Mutating a nanobody against a lipoyl-binding domain protein

The target is a lipoyl-binding domain-containing protein from unclassified Spirochaetota.

Target sequence: MAKAVVMPRSDVMTTESTFIVWLKDVGEPVEIGEPLFQVETEKSVLDIESLYEGVLLETFAEPGQVYGIGVPIGIIGSPGEKYDREALLGRKENSE

Starting nanobody, numbered sequentially rather than by an antibody scheme: QVQLQESGGGSVQAGGSLRLSCVASGSISRIYLTDWYRQAPGKQRELVAGITSGGSTSYGDFVKGRFTISRDNAKNTVYLQMDSLKPEDTAVYYCAALATDRSGSLGYYWGHGTQVTVSS

The two are predicted to dock like this:
Amino acid sequence: MAKAVVMPRSDVMTTESTFIVWLKDVGEPVEIGEPLFQVETEKSVLDIESLYEGVLLETFAEPGQVYGIGVPIGIIGSPGEKYDREALLGRKENSE
Amino acid sequence: QVQLQESGGGSVQAGGSLRLSCVASGSISRIYLTDWYRQAPGKQRELVAGITSGGSTSYGDFVKGRFTISRDNAKNTVYLQMDSLKPEDTAVYYCAALATDRSGSLGYYWGHGTQVTVSS
């Protein structure tokens, strides 16, 4: 089942972080607890470990770009898994 | 509230070209990803192309180099250049965007669509 990888909160005061690099390639297997990407905060550069196992299916984050906490930056799932971008990345409910 | 408006659709003969535009407006904080989809009558909606805030692009397999997605940051506009059009490209084309509005609410927003018709 596909899961969104999001920009994590690195500490209580952080509202956004700079993405540095993916430590895995698209198509590469990923295990829970494995370093997946690096972010830069005001204080340090951190390795962020994966919360999911599977294959890195898609990446949206690029080096040097700033992402708010919780913003989807990639997708992990089964090899070749089809997924609904709207459902995984967020949706706006009809608020009529 | 983020609003997306497509334009540039129309009718063209096979082998021709069209350029679609997607203009984002409203209370936008950031746009992280803009996608083009299409849906032909009786078919499921399918991803055509996407472009990230950093400029990385992706394309559906059926595109095979015929379409190019790009962005003009000064105009807050994403384009889909469609070349070598075939009758099977006939569909309504939608843009969609992953964005935060000024309230900080993250959403995946959709435009209303623009018709592309390719005659044989």

The structures and outcomes described here are computed predictions, plausible but untested by experiment.

The first mutation is Y108F, in the binder's CDR3 loop, where Tyr108 rests against the target's Glu86. Would it be a step backward? Yes, predicted binding worsens. The model can no longer place the binder reliably, and since phenylalanine lacks only tyrosine's hydroxyl, that polar group probably matters. The starting design remains the template, the best design so far, on which each new step is built.

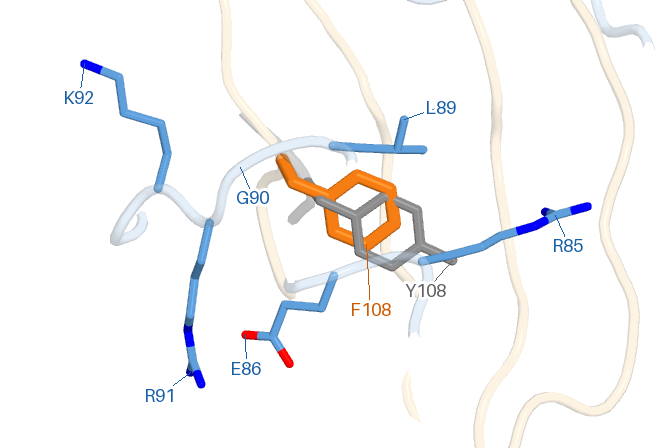
Y108F near target Arg85, Glu86 and Leu89, with the old side chain in gray, the new one in orange and target residues in blue. The close-ups each come from a single predicted structure, whose polar contacts are dashed; the text goes by what most predictions agree on, which may be fewer bonds.

Next come D101F and Y109W, both in CDR3. Asp101 has no steady target contact, and Tyr109 only grazes target Lys92. Is the binder weaker or stronger with this pair? Much stronger, the model predicts, and both mutations enter the template. Trp109 lies against target Lys92 and Glu93, while Phe101 finds no partner. Elsewhere, binder Ser53 gains a hydrogen bond to target Gln65, and binder Trp110 trades its hydrogen bond to target Glu86 for packing against target Arg91. The broader tryptophan ring may explain the gain, though this step cannot separate the two mutations.

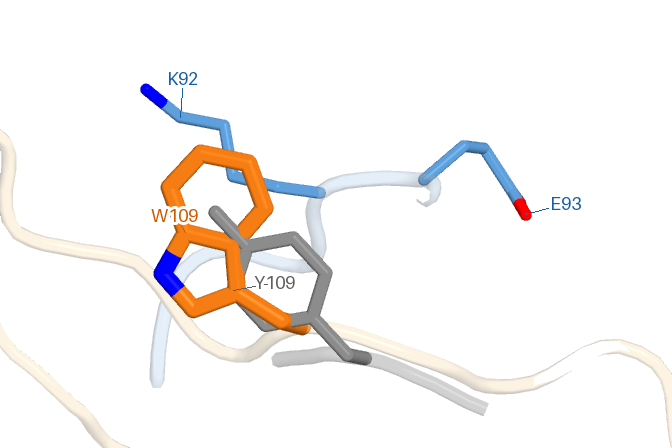
Y109W beside target Lys92 and Glu93.

Binder Asp35, in CDR1, forms a salt bridge with target Arg85, and binder Ser105 brushes target Lys92. Do D35E and S105R make a weaker binder? Yes, far weaker in the prediction, with no dependable binding geometry. Glutamate may be too long for the existing salt bridge, or the new arginine may repel the lysine.

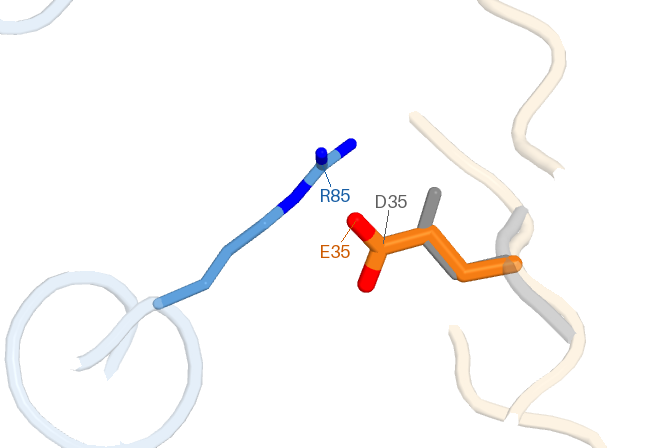
D35E overlaid on the template's pose, with target Arg85.

The next step combines S56D, G107R and W109I. Ser56, in CDR2, hydrogen-bonds to target Glu62 through both backbone and side chain. Gly107 lightly touches target Gly90 and Lys92, and Trp109 covers target Lys92 and Glu93. What verdict would you give this trio? Unfavourable; predicted binding drops sharply, and the binder's placement becomes uncertain. Each mutation is a suspect: one puts an acid beside an acid, one a positive charge beside a lysine, and one removes a broad ring.

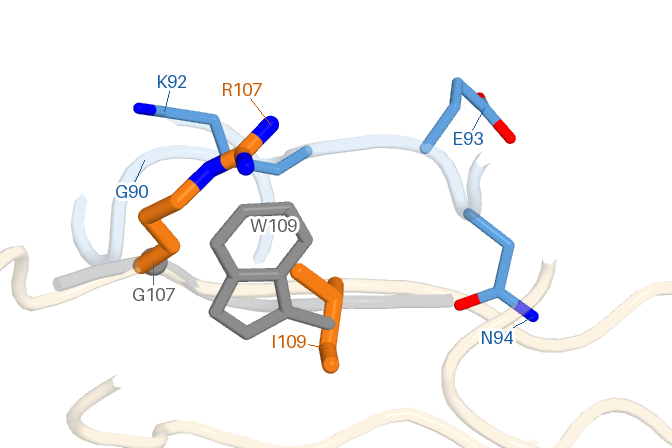
G107R and W109I overlaid on the template's pose, with target Gly90, Lys92, Glu93 and Asn94.

G55P and G107V replace two binder glycines, the first just reaching target Glu62 and the second target Gly90 and Lys92. Would they set the binder back? Yes, modelled binding worsens greatly, and no convincing complex emerges. Glycine allows close approaches and backbone angles that proline and valine do not, so either loop could be losing a shape it needs.

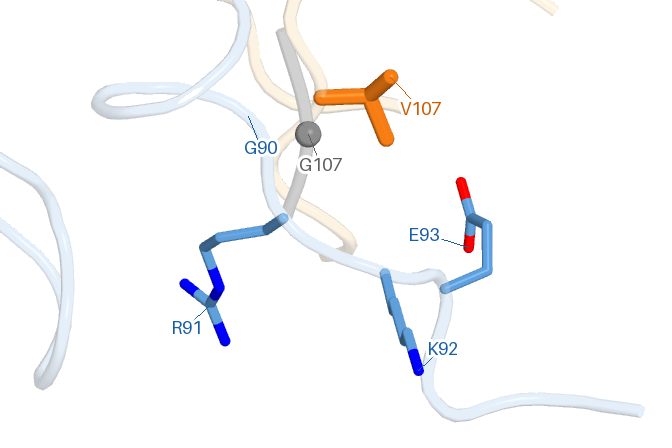
G107V alongside target Gly90, Arg91, Lys92 and Glu93.

R30S shortens a CDR1 arginine that forms a salt bridge with target Glu16 and leans on target Val66. Weaker or stronger? Weaker, by the model's account. Ser30 makes no lasting contact, and hydrogen bonds from binder Tyr32, Ser53 and Tyr108 to target Gly68, Gln65 and Gly90, respectively, also go. The arginine's reach and charge appear to help seat the whole binder.

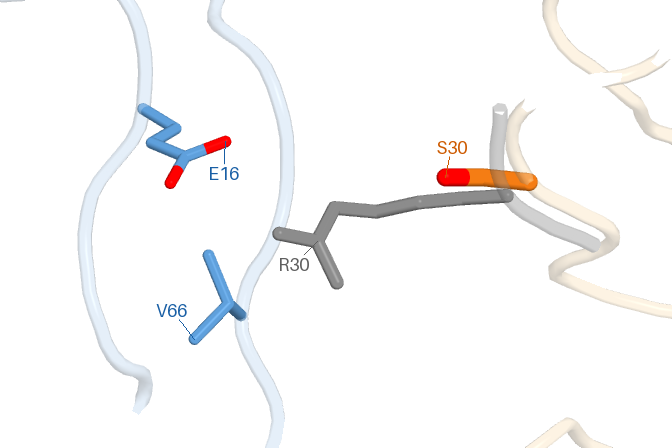
R30S with target Glu16 and Val66.

S58I, S105D and L106T arrive together. Ser58 has no regular partner, Ser105 skims target Lys92, and Leu106 sits against target Val71. Do they weaken the binder? No, it is predicted to be stronger, and all three join the template. Ile58 lightly touches target Glu58 and Arg85, Thr106 grazes target Val71 and Lys92, and Asp105 holds no steady contact. Binder Tyr37, in the framework, now hydrogen-bonds to target Arg85 and packs against target Glu86, while binder Tyr108 settles against target Gly90. The benefit may come from this improved seating, but no single mutation can claim it.

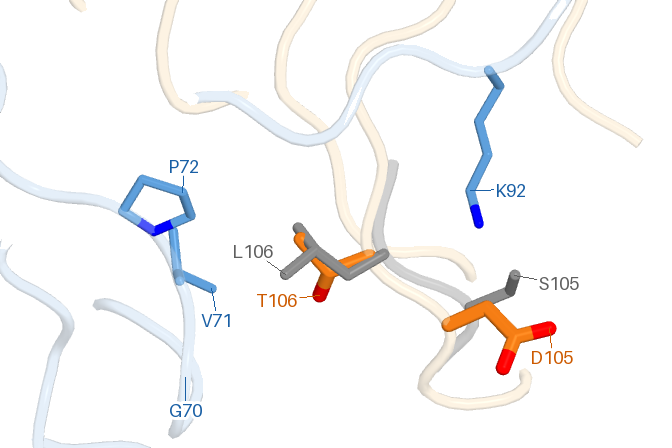
L106T and S105D near target Val71, Pro72 and Lys92.

T100L changes a CDR3 threonine that makes only glancing contact with target Val71. What is your verdict? Unfavourable; computed binding falls a long way. Leu100 has no stable contact, and backbone hydrogen bonds disappear between binder Gly54 and Ser56 and target Glu62, and between binder Tyr108 and target Gly90. The threonine's own contact does not explain so large a loss; perhaps it supports the loop's shape.

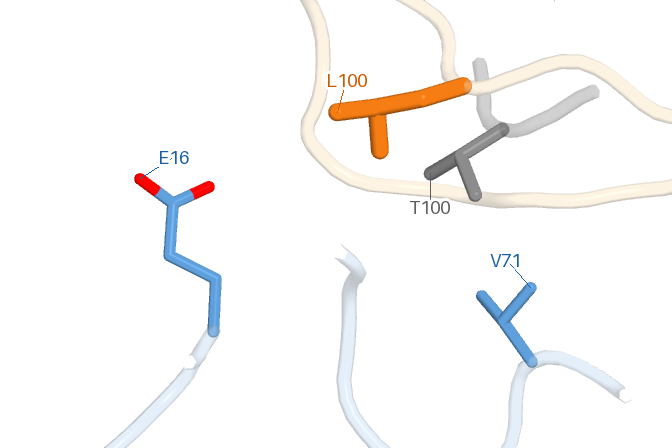
T100L with target Glu16 and Val71.

Now consider Y32T, L33Q and G54R. Tyr32 nestles against target Tyr67 and Val71 and hydrogen-bonds to the backbone of target Gly68. Leu33 meets target Phe60, and the Gly54 backbone bonds to target Glu62. Would this be a step backward? Yes, a large one in predicted binding, and the model finds no clear way to dock the binder. Losing two nonpolar contacts is a plausible cause, as is putting a bulky arginine into the CDR2 turn.

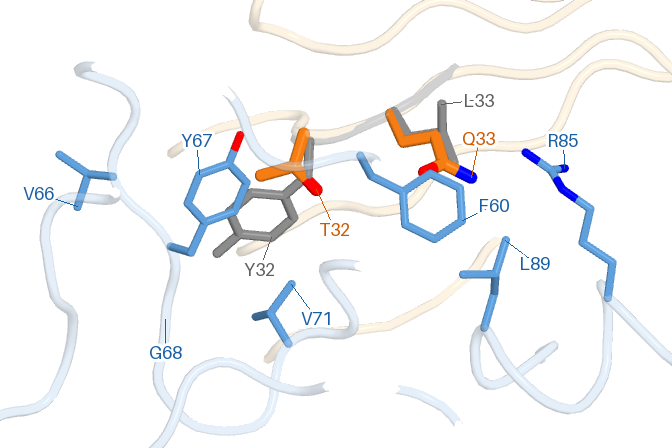
L33Q and Y32T overlaid on the template's pose, with target Phe60, Tyr67, Gly68 and Val71.

G54P and G107F alter the binder glycine bonded to target Glu62 and the one skirting target Leu89, Gly90 and Lys92. Does the binder come out weaker or stronger? Much weaker, according to the model, which cannot settle on a pose. Proline has no backbone NH to donate a hydrogen bond, and phenylalanine may crowd CDR3, but the two effects are entangled here.

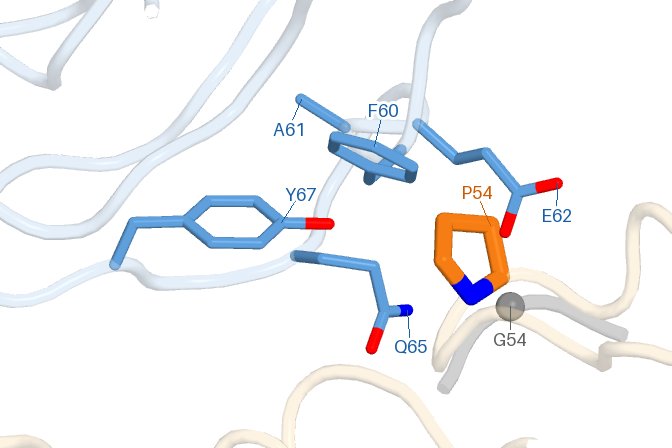
G54P overlaid on the template's pose, with target Phe60, Glu62, Gln65 and Tyr67.

G54P then appears alone, again replacing the glycine whose backbone bonds to target Glu62. Does it make a weaker binder by itself? Yes, a far weaker one is predicted. Pro54 packs against target Glu62 and Gln65, but the backbone hydrogen bond is gone, as is the one from binder Ser56. The new packing seems a poor substitute for backbone NH groups aimed at a carboxylate.

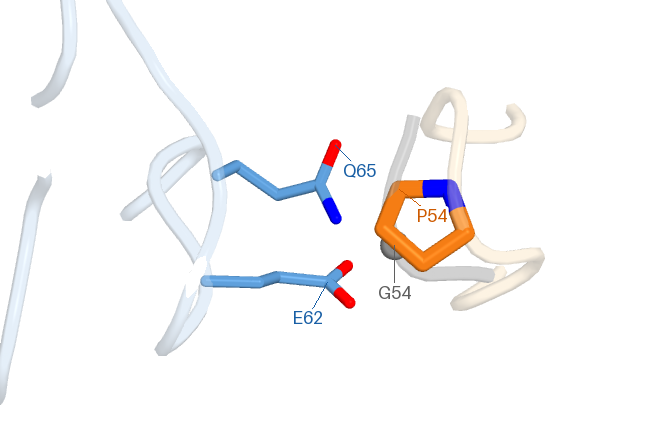
G54P beside target Glu62 and Gln65.

G54S gives that same glycine, with its backbone bond to target Glu62, a small polar side chain. How would you judge it? Unfavourable; expected binding goes down steeply. Ser54 touches the glutamate and hydrogen-bonds to it through its side chain, yet the backbone bonds from binder positions 54 and 56 are lost. Binder Thr52 also leaves target Phe60, and binder Tyr32 loses its bond to target Gly68. Serine keeps its NH, so the problem it shares with proline is probably that this turn needs glycine's size or flexibility.

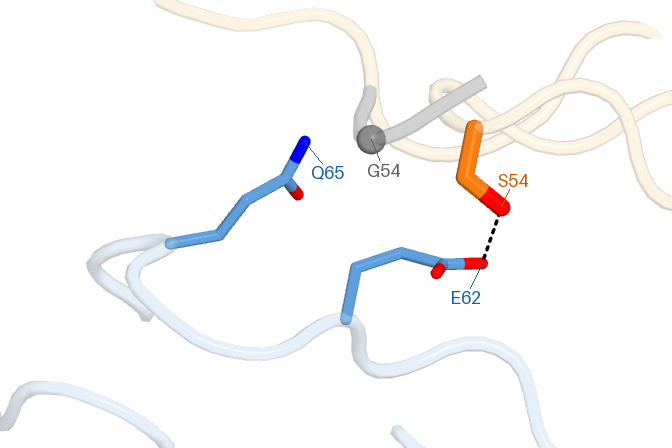
G54S beside target Glu62 and Gln65.

G107Y and Y108D return to CDR3. Gly107 only brushes the target, but Tyr108 now hydrogen-bonds to target Arg85, lies against target Glu86, Leu89, Gly90 and Arg91, and pairs backbone to backbone with target Gly90 and Lys92. Would these mutations be a setback? Yes, predicted binding is much worse. Tyr107 finds no steady partner, Asp108 forms a salt bridge with target Arg91, and the binder shifts, bringing its Asp35 and Tyr37 to that arginine too. The new charge pairs apparently cannot make up for the arrangement they replace.

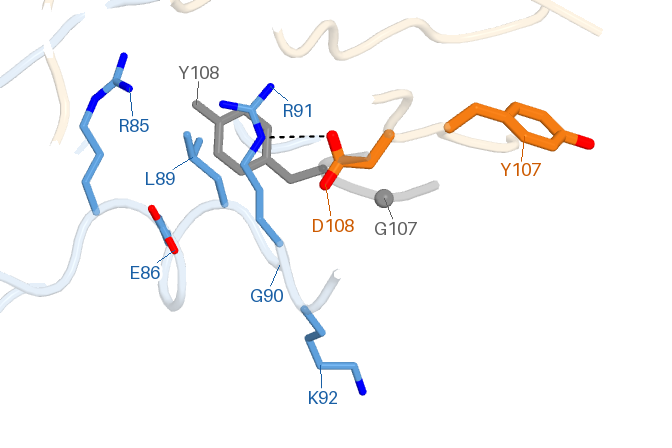
Y108D and G107Y with target Arg85, Glu86 and the stretch from Leu89 to Lys92.

Another step brings R30E, G55N and I58S. Arg30 pairs with target Glu16 and rests on target Val66, Gly55 grazes target Glu62, and Ile58 just reaches target Glu58 and Arg85. Weaker or stronger? Weaker, in the prediction. None of the new residues holds a contact, and hydrogen bonds to target Gly68 and Glu62 are lost. Reversing the charge facing Glu16 is a likely contributor, consistent with R30S, though the other mutations may share the blame.

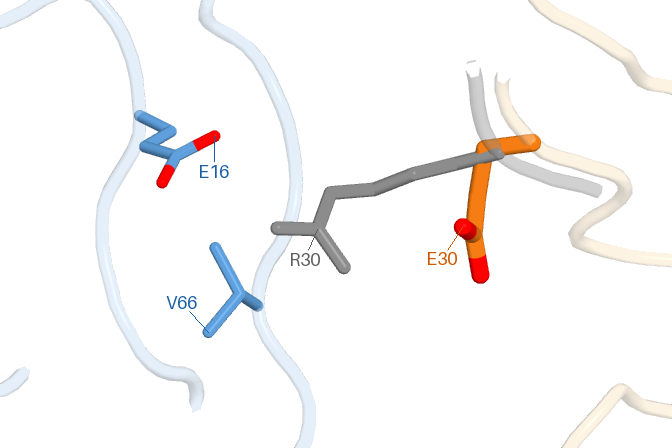
R30E with target Glu16 and Val66.

L33S changes only the CDR1 leucine that sits against target Phe60. Does it make the binder weaker? Yes, much weaker as modelled, with no trustworthy pose remaining. Serine is small and polar, so the result suggests that this aromatic ring needs a nonpolar side chain to cover it.

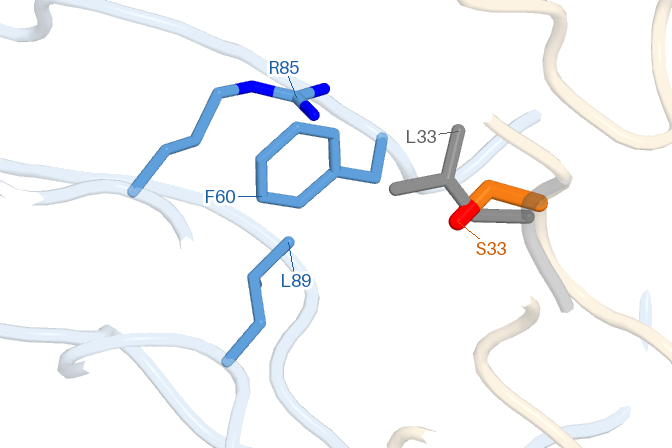
L33S near target Phe60, Arg85 and Leu89.

F101D restores the binder's original aspartate in place of a phenylalanine with no steady target contact. What verdict does it earn? Favourable; predicted binding goes up, and the template takes the mutation. Asp101 has no steady contact either, and binder Tyr108 loses its packing against target Arg91, so the contacts do not explain the gain. A charged residue may simply suit a position facing water. The result also suggests that Y109W drove the earlier improvement it shared with D101F.

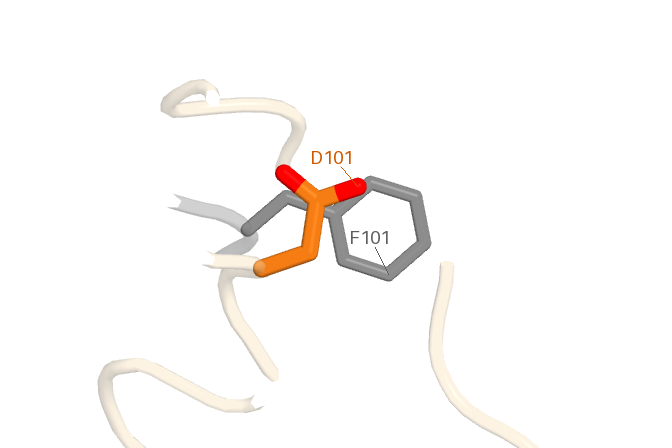
F101D, with no target residue close enough to be drawn.

In this template, binder Asp105 forms a salt bridge with target Lys92, and D105L swaps it for a nonpolar side chain of similar size. Would that be a step backward? Yes, computed binding worsens. Leu105 has no lasting partner, binder Tyr108 loses its backbone bonds to target Gly90 and Lys92, and binder Trp109 comes off that lysine. The salt bridge probably helps hold this target loop against CDR3.

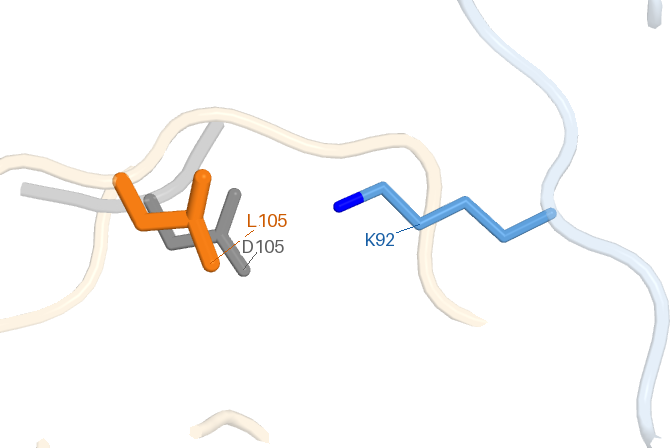
D105L beside target Lys92.

G54P, L98E and Y108F span CDR2 and CDR3. Gly54 bonds to target Glu62, Leu98 rests on target Pro72, and Tyr108 hydrogen-bonds to target Arg85 while lying along target Glu86, Leu89 and Gly90. Is this binder weaker or stronger? Far weaker, the model predicts, and its position on the target is unresolved. G54P and Y108F each hurt alone in earlier templates. A charge against the target's proline may add to the damage, but L98E is not isolated.

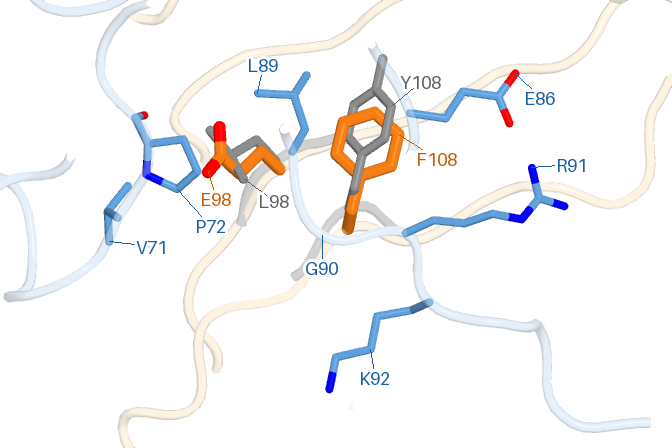
Y108F and L98E overlaid on the template's pose, with target Val71, Pro72, Glu86 and Leu89.

G54S and Y108A pair a change at the glycine bonded to target Glu62 with removal of the ring that meets target Arg85, Glu86, Leu89 and Gly90. Do they make a weaker binder? Yes, by a wide predicted margin. Ser54 bonds to the target's Glu62 through its side chain instead of its backbone. Ala108 keeps the backbone pairing with target Gly90 and Lys92 and still touches target Leu89, but both it and binder Tyr37 lose target Arg85 and Glu86. G54S is very costly alone, so the alanine's share is uncertain.

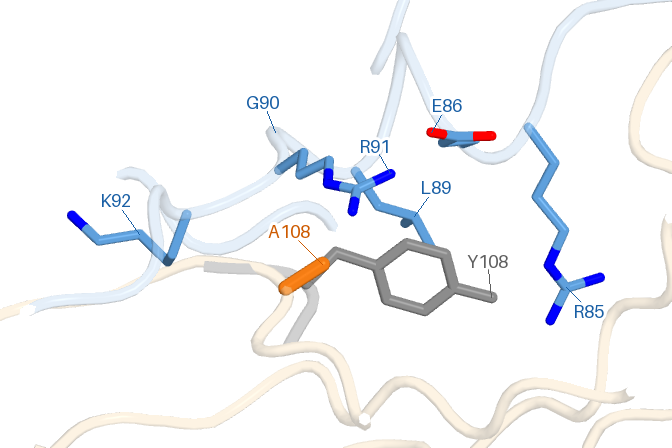
Y108A with target Arg85, Glu86, Leu89, Gly90 and Lys92.

The best design overall is the template left by F101D. It differs from the start by S58I, S105D, L106T and Y109W, has a confidently modelled interface, and is predicted to bind far better.

Final sequence: QVQLQESGGGSVQAGGSLRLSCVASGSISRIYLTDWYRQAPGKQRELVAGITSGGSTIYGDFVKGRFTISRDNAKNTVYLQMDSLKPEDTAVYYCAALATDRSGDTGYWWGHGTQVTVSS

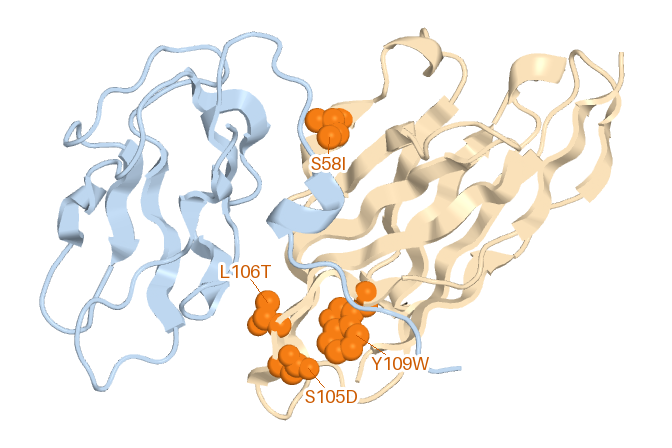
The whole final complex, with the target in pale blue, the binder in pale orange and the side chains that differ from the start as orange spheres.

So what does this target want from a binder? In CDR1, the predictions favor a long positive side chain at position 30 for target Glu16 and a nonpolar one at 33 for target Phe60. The best design also keeps Tyr32 against target Tyr67 and Val71, and Asp35 paired with target Arg85, though neither is mutated alone. In CDR2, they favor glycine at 54, in a turn whose backbone joins the hydroxyls of binder Thr52 and Ser56 in holding target Glu62.

In CDR3, the predictions favor tyrosine at 108, with its hydroxyl on target Arg85 and its backbone paired with target Gly90 and Lys92. That lysine is best met by an acid at binder position 105 and, probably, tryptophan at 109. Binder Leu98 and Thr106 cover target Pro72 and Val71, while the framework's Tyr37, Arg45, Leu47 and Trp110 gather around target Arg85 and Glu86.

The predictions argue against replacing binder Gly54, making position 33 small and polar, removing the charges at 30 or 105, or dropping the hydroxyl at 108. They also disfavor leucine at 100 and phenylalanine at 101, where added nonpolar bulk finds no steady partner. Binder Gly107 is probably best kept too: every variant that enlarges it is predicted to bind far worse, although each carries at least one other mutation.